# Design review: a minibinder against a Planctomycetia clan AA aspartic protease

Target protease: MIIGTVRGRQPLIRLTIRGFGGRQQEIEAVVDSGYTGWLTLPPTAIAALSLRWQTFGRGVLADGSVSAFDVYQAKVVWDGHLRRVFVDEFNAVPLVGMALLRGYECRMQVRARGKITIKQLPRR

Starting minibinder, 81 residues: MEVEVSGDEDVEFDEADAEFLREVWKFLMEKASGIDKEEVLDAFQEFYEKVQRAYEEYPERKEREKEEEKLLKELLEKLKL

Predicted starting complex, target first:
């Protein structure tokens, strides 16, 4: 089970990201159900973790246009387990998306200092 | 934000193949700026997927490098570069 807090009107959790060469970093990320990927990180975090480039991605911006971005490989400590994920490079606050939340129930008490709980769904 | 990541996530390239793909990607982003963006992205996606198949089909570097060179040539011809 993952616990987080609402702060600055954002649902925040802390994650440990493992990169290349034994590098790791604890980051704070916004839980964003409108983001369909796993995780975003800014270029500075990607460089600090020495993440390996894997591929490219494309996304649809608010104006309907297509944008391309670099995609890297990382491992995340997620609910006590190490998971391999794609990291989409965006120069913004880190996001946790629906691909990482898959198979989990996310509860948010949407108020100042409200609790965030991410809990594995039973069965299947 | 809705995103789509190209390629099979289960395929892990070795360092040399990953660098090859990254360099081609960087080249296209720099040199293909006068071509329709979606056309460049579609062409690179097709190229990337073919390189993934070559990585699985040709485990030996000599044969794989020949296939990769052929695929790069086809990509550049398609984009008139």
């Amino acid at each position: 089970m993952i616990i987080g807090t609402v702060r600055g009107r954002q649902p925040l959790i802390r994650l440990t990201i493992r990169g290349f060469g034994g590098r790791q970093q604890e980051i704070e990320a916004v839980v964003d159900s409108g983001y369909t990927g796993w995780l975003t990180l800014p270029p500075t975090a990607i460089a600090a973790l020495s993440l390996r480039w894997q591929t490219f991605g494309r996304g649809v911006l608010a104006d309907g246009s297509v944008s391309a971005f670099d995609v890297y490989q990382a491992k995340v400590v997620w609910d006590g387990h190490l998971r391999r994920v794609f990291v989409d490079e965006f120069n913004a606050v880190p996001l946790v998306g629906m691909a990482l939340l898959r198979g989990y129930e996310c509860r948010m008490q949407v108020r100042a200092r409200g609790k965030i709980t991410i809990k594995q769904l039973p069965r299947r | 934000m809705e995103v789509e990541v190209s390629g099979d996530e289960d395929v892990e390239f070795d360092e040399a193949d990953a660098e090859f793909l990254r360099e081609v990607w960087k080249f296209l982003m720099e040199k293909a700026s006068g071509i329709d963006k979606e056309e460049v992205l579609d062409a690179f996606q097709e190229f990337y997927e073919k390189v993934q198949r070559a990585y699985e089909e040709y485990p030996e570097r000599k044969e794989r490098e020949k296939e990769e060179e052929k695929l790069l040539k086809e990509l550049l011809e398609k984009l008139k570069l």

The site was a set of target strands and loops, including the stretch from Trp53 to Arg58. The binder's first strand paired with the target backbone there, while its first two helices lay across target Trp53, Phe56 and Arg58. Below, residues belong to the binder unless marked as the target's. All structures and outcomes were computed, and none was confirmed by experiment.

## 1. Trp25Leu and Gln52Glu

Against the target, Trp25Leu with Gln52Glu made for a worse predicted binder. Trp25 had touched target Trp53, Phe56 and Ala68 and hydrogen-bonded to target Asp70, while Gln52 had no consistent partner. The variant could not be placed reliably, leaving the cause unclear.

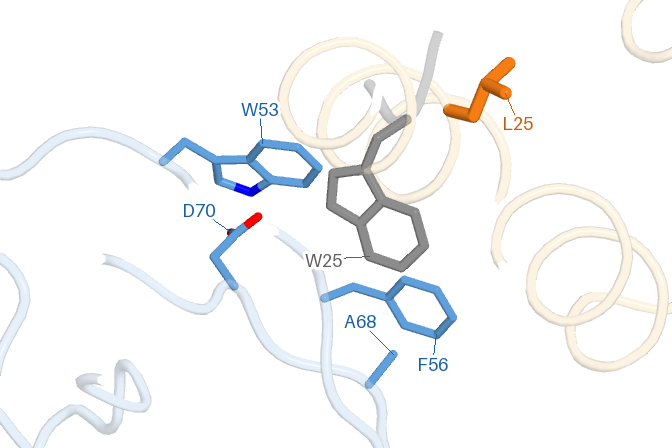
Trp25Leu, overlaid on the earlier pose, with the old side chain gray, the new one orange and target Trp53, Phe56, Ala68 and Asp70 blue. The close-ups each come from a single predicted structure, whose polar contacts are dashed; the discussion ignores those that don't recur across predictions.

## 2. Ser6Met and Phe13Trp

The Ser6Met, Phe13Trp variant looked like a better binder than the start in the prediction. Met6 kept serine's contacts with target Thr55 and Phe56. Where Phe13 had only grazed target Arg52, Trp13 bonded to it through its own backbone, lay against target Gln54 and hydrogen-bonded to that residue's backbone. The indole NH, which phenylalanine lacks, may have helped, though neither replacement was tested alone. Both were carried forward.

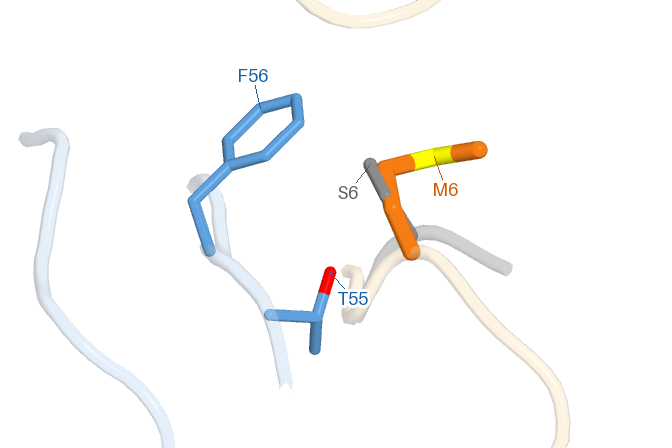
Ser6Met beside target Thr55 and Phe56.

## 3. Val5Asp and Leu41Glu

Val5Asp with Leu41Glu brought a large loss in predicted affinity. Val5 had rested on target Val71 and Phe86, and Leu41 on target Phe56, Arg58 and Ala68. No dependable pose emerged, but putting carboxylates against these largely nonpolar surfaces was plausibly costly.

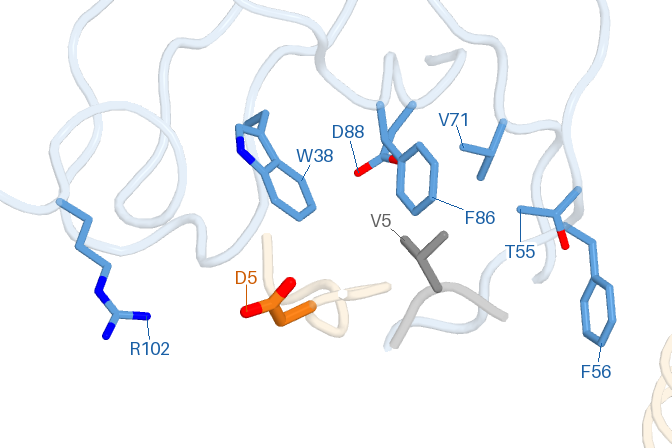
Val5Asp, overlaid on the earlier pose, near target Val71, Phe86 and Asp88.

## 4. Val5Asn and Tyr48Phe

According to the prediction, the Val5Asn, Tyr48Phe variant bound better than the best design so far. Asn5 traded target Val71 and Phe86 for target Thr55. Phe48, lacking the hydroxyl, lost a hydrogen bond to the backbone of target Gln54 and moved from target Trp53 and Thr55 to target Thr55 and Phe56. Trp13 and Ala18 now met target Trp53. Better packing around the target's aromatic rings may explain the gain, and both replacements were kept.

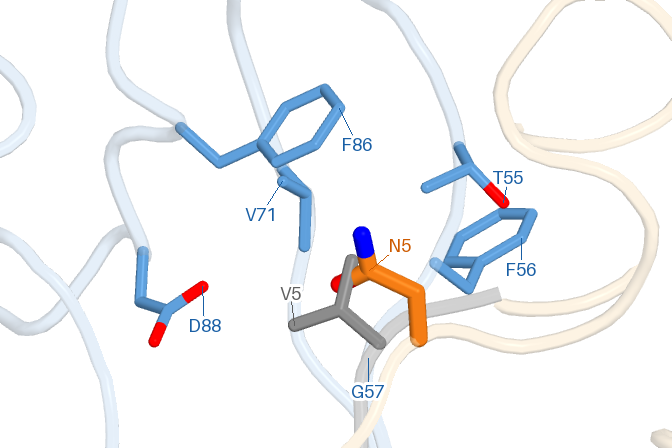
Val5Asn near target Thr55, Val71 and Phe86.

## 5. Leu41Tyr and Gln45Asp

The computed affinity with Leu41Tyr and Gln45Asp trailed far behind that of the best design so far. Tyr41 kept leucine's contacts with target Val66, Ser67 and Ala68 and added target Arg58. Gln45 had hydrogen-bonded to that arginine, which the shorter Asp45 scarcely reached despite its complementary charge. Lost reach or the ring's bulk could have been responsible.

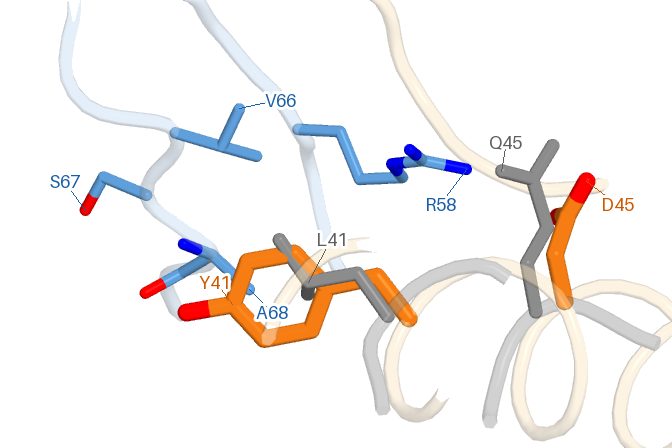
Leu41Tyr and Gln45Asp with target Arg58, Val66, Ser67 and Ala68.

## 6. Arg22Asn and Asp42Arg

Arg22Asn with Asp42Arg made for a worse modelled binder. Arg22 had lain on target Trp53, formed a salt bridge with target Asp70 and hydrogen-bonded to target Tyr72; Asn22 touched only target Phe56. Arg42 replaced a salt bridge to target Arg58 with a glancing contact between like charges. The lost charge pairing probably mattered.

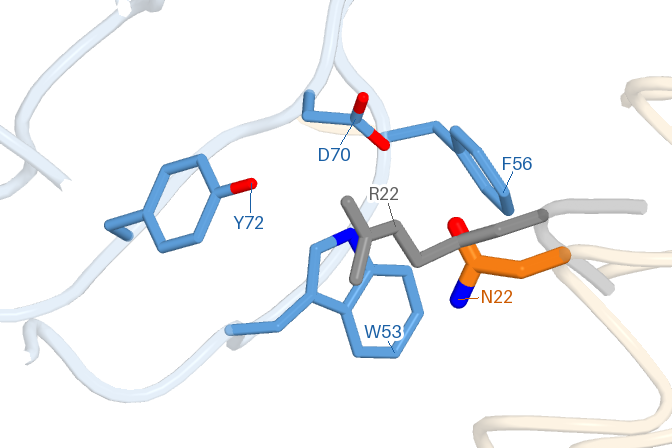
Arg22Asn with target Trp53, Phe56, Asp70 and Tyr72.

## 7. Met6Ile and Arg22Met

The Met6Ile, Arg22Met variant looked far worse in the prediction than the best design so far. Ile6 preserved the contacts with target Thr55 and Phe56. Met22 stayed on target Trp53 but lost arginine's polar links to target Asp70 and Tyr72. Nonpolar contact alone may not have sufficed there, although branching at position 6 could also have hurt.

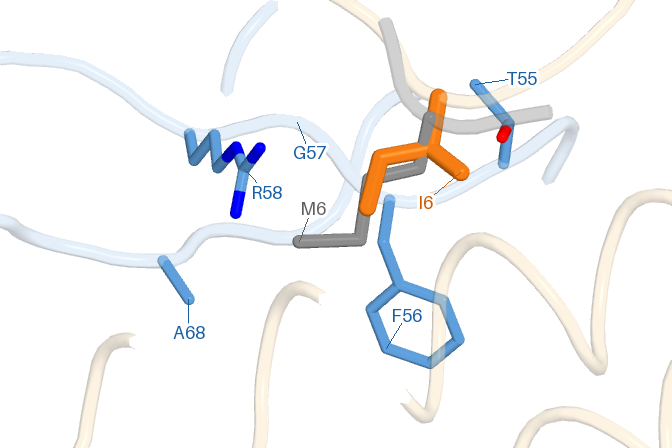
Met6Ile near target Thr55, Phe56, Gly57 and Arg58.

## 8. Met6Phe and Leu21Gln

Met6Phe with Leu21Gln gave a large drop in computed affinity. Met6 had paired with the backbone of target Phe56, and Leu21 had covered target Trp53. With no trustworthy pose, crowding by the new ring and a polar amide against the tryptophan remained only possible explanations.

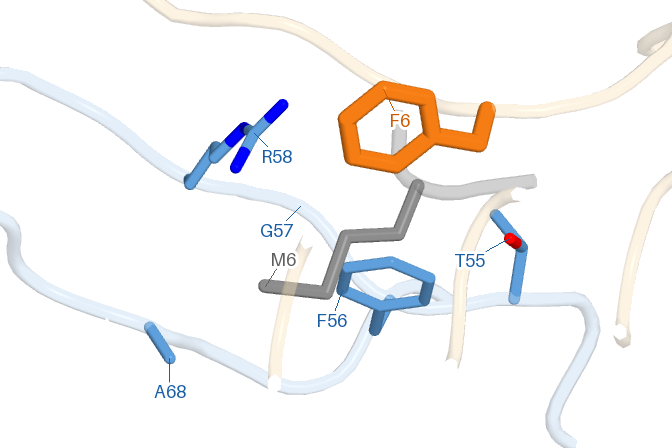
Met6Phe near target Thr55, Phe56, Arg58 and Ala68.

## 9. Met1Ser and Lys37Asn

The Met1Ser, Lys37Asn variant was predicted to bind far worse than the best design so far. Ser1 kept the backbone bonds to target Gly34 and Thr36 but lost methionine's packing against target Tyr35, Leu61 and Phe90. Asn37 gained a hydrogen bond to the backbone of target Val66, which lysine had only brushed. The vacated hydrophobic patch seemed the likelier cause.

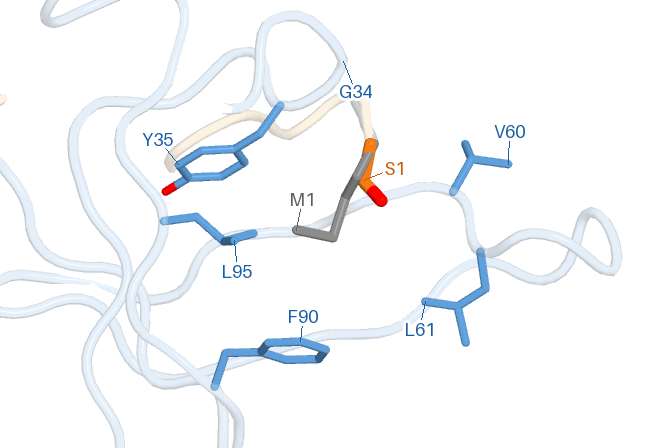
Met1Ser with target Gly34, Tyr35, Leu61 and Phe90.

## 10. Val3Ile and Arg22Ala

The expected affinity with Val3Ile and Arg22Ala fell far below that of the best design so far. Ile3 retained target Phe69 but lost target Tyr35 and Thr36, and Ala22 kept only target Trp53. The binder shifted, and Met1 lost its backbone pairing. Extra bulk in the strand, removal of the salt bridge to target Asp70, or both may have displaced it.

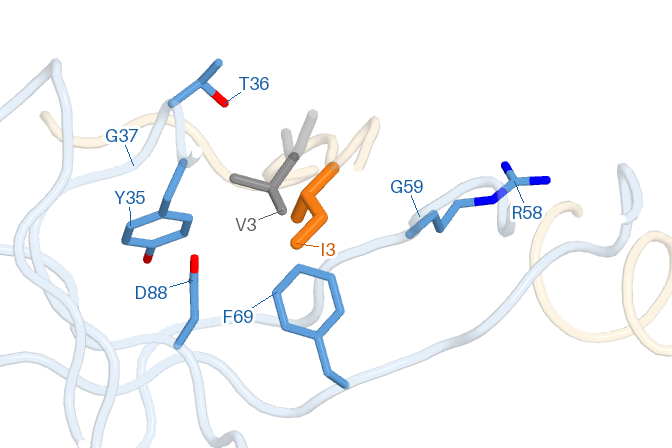
Val3Ile with target Tyr35, Thr36 and Phe69.

## 11. Phe44Met

Phe44Met alone made for a worse predicted binder. Both side chains touched target Phe56, but the variant also lost the salt bridge between Arg22 and target Asp70. A rigid ring probably supported this region better than a flexible chain.

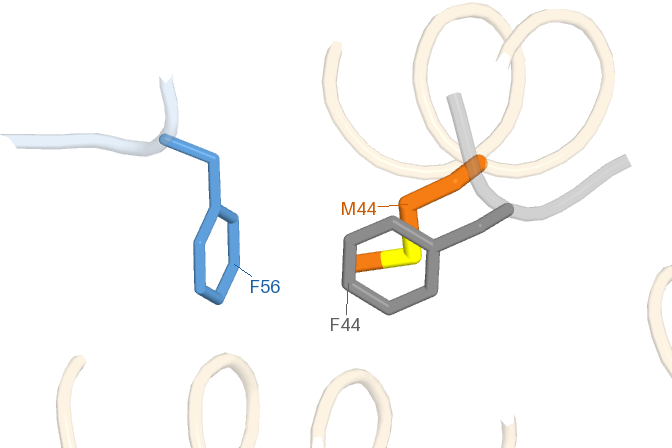
Phe44Met beside target Phe56.

## 12. Trp13Thr and Asp42Gln

As modelled, the Trp13Thr, Asp42Gln variant looked like a worse binder than the best design so far. Thr13 still touched target Trp53, but the hydrogen bonds from positions 13 and 11 to target Gln54 disappeared. Gln42 reduced the salt bridge with target Arg58 to a hydrogen bond. Either change could explain the decline.

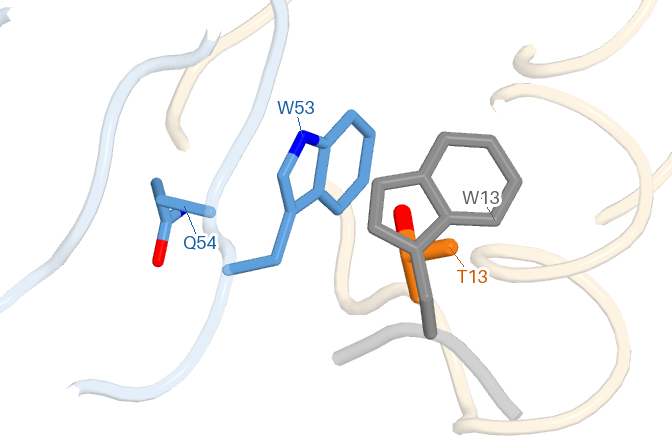
Trp13Thr beside target Trp53 and Gln54.

## 13. Met6Asp and Leu41Met

Met6Asp with Leu41Met produced a large loss in predicted affinity. Asp6 formed a salt bridge with target Arg58 but gave up its backbone bonds to target Thr55 and Phe56, and Met1 and Glu2 also lost backbone bonds. Met41 left target Ser67 and reached target Phe56 and Arg58. The new contacts apparently could not compensate for a poorly paired strand.

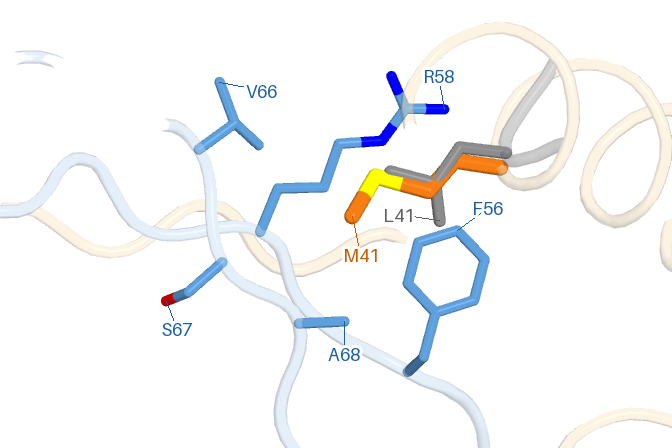
Leu41Met, with the earlier binder overlaid on the new pose, near target Phe56, Arg58, Val66 and Ala68.

## 14. Trp13Ser and Phe48Trp

According to the prediction, the Trp13Ser, Phe48Trp variant bound far worse than the best design so far. Trp13 had engaged target Trp53 and Gln54, and Phe48 target Thr55 and Phe56. Serine may have been too small or tryptophan too large, but the new pose was too uncertain to tell.

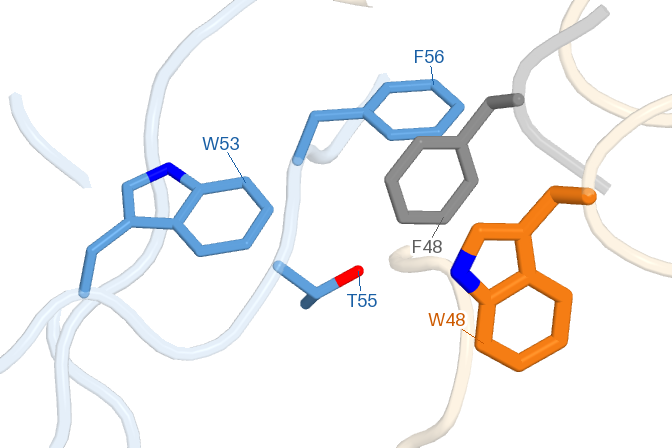
Phe48Trp with target Trp53, Thr55 and Phe56.

## 15. Glu2Arg

The computed affinity with Glu2Arg roughly equalled that of the best design so far. Both residues paired with target Val60 backbone to backbone, which probably explained why reversing the charge mattered so little. Glu2 was retained.

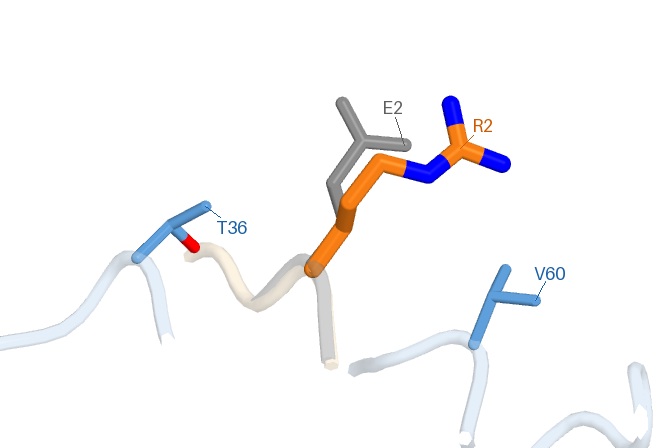
Glu2Arg beside target Thr36 and Val60.

## 16. Trp25Leu

Trp25Leu alone made for a better predicted binder and was carried forward. Leu25 kept contact with target Phe56 and let go of target Ala68, while Met6 gained packing against target Gly57 and Arg58, and Arg22 against target Asp70. The smaller side chain may have let its neighbours settle closer. The loss in variant 1 could therefore have come from Gln52Glu or from the different surrounding sequence.

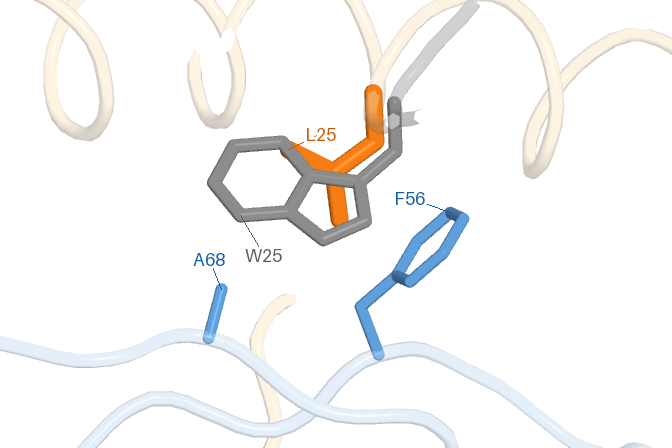
Trp25Leu beside target Phe56 and Ala68.

## 17. Glu4Phe and Phe44Glu

The Glu4Phe, Phe44Glu variant looked far worse in the prediction than the best design so far. Glu4 had paired with the backbone of target Arg58, and Phe44 had rested on target Phe56. No reliable pose was found, though a penalty for replacing that ring with a charge would agree with variant 11.

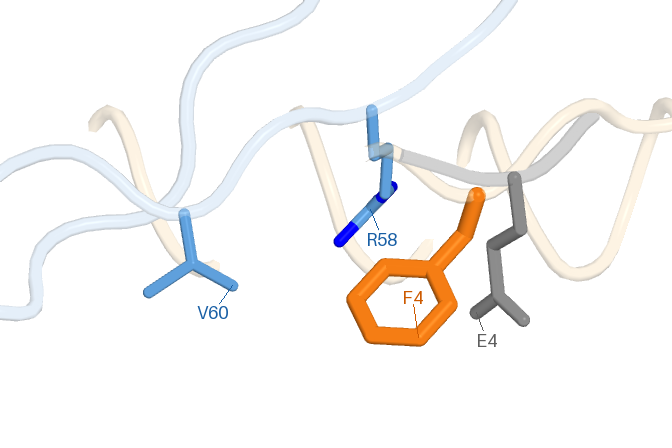
Glu4Phe beside target Arg58 and Val60.

## 18. Ala18Pro and Glu38Val

Ala18Pro with Glu38Val brought a large loss in modelled affinity. Ala18 had touched target Trp53, and Glu38 target Val66. The new contacts could not be established. Proline may have disturbed the first helix, and valine is also a relatively poor helix former.

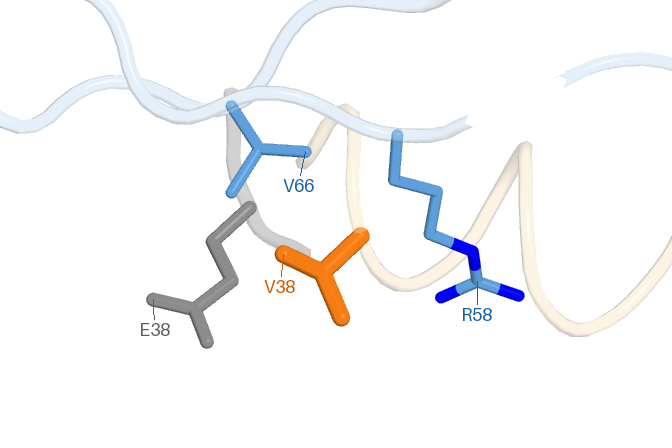
Glu38Val near target Arg58 and Val66.

## 19. Asn5Leu and Val11Ile

The Asn5Leu, Val11Ile variant was predicted to bind about as well as the best design so far. Leu5 kept target Thr55 and added target Val71 and Phe86, while Ile11 preserved its backbone bond to target Gln54. The contacts did not explain why the added packing brought no gain, and neither replacement was kept.

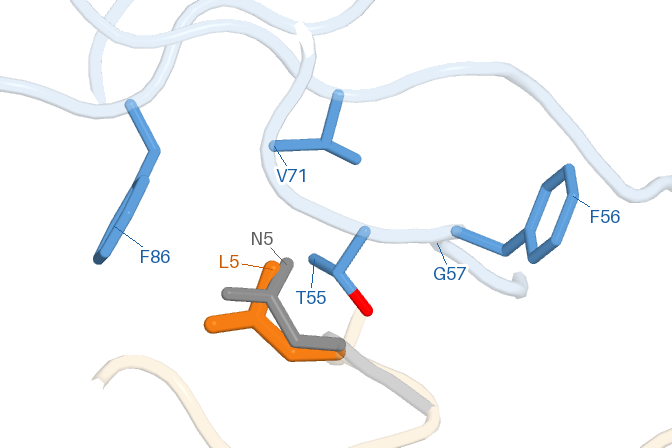
Asn5Leu with target Thr55, Val71 and Phe86.

## The best design and what the target wants

The best design carried Val5Asn, Ser6Met, Phe13Trp, Trp25Leu and Tyr48Phe. It was predicted to bind far better than the start, with a confidently modelled interface.

Final sequence: MEVENMGDEDVEWDEADAEFLREVLKFLMEKASGIDKEEVLDAFQEFFEKVQRAYEEYPERKEREKEEEKLLKELLEKLKL

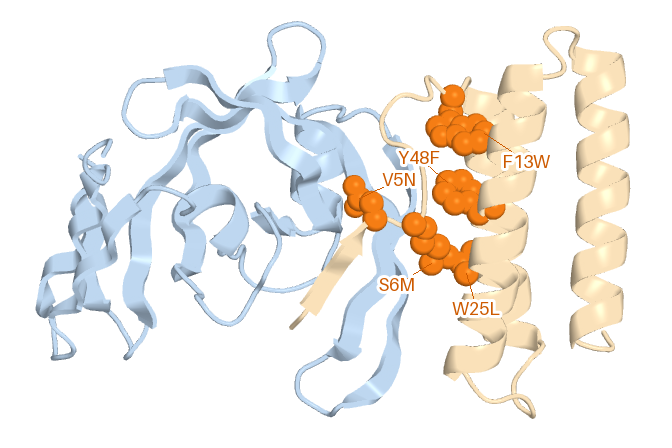
The whole final complex, with the target pale blue, the binder pale orange and the side chains that differ from the start as orange spheres.

The predictions favored an N-terminal segment paired with the backbone of target Gly34, Thr36, Val60, Arg58 and Phe56. It carried Met1 against target Tyr35, Leu61 and Phe90, a compact Val3 and an unbranched Met6. Position 2 tolerated charge reversal, and position 5 accepted asparagine or leucine.

They also favored a largely nonpolar cover over target Trp53 and Phe56: aromatic Trp13, Phe44 and Phe48, with aliphatic Ala18, Leu21 and Leu25. Around it, Leu41 lay along target Val66 to Ala68, Arg22 paired with target Asp70, and Asp42 and Gln45 held target Arg58.

The predictions disfavored variants that broke those polar links, shortened Met1 or Trp13, put proline in the first helix, or introduced acidic side chains at 5, 6, 41 or 44. Most of this evidence came from paired replacements. Only the preferences for leucine over tryptophan at 25 and phenylalanine over methionine at 44, and the tolerance at 2, were isolated.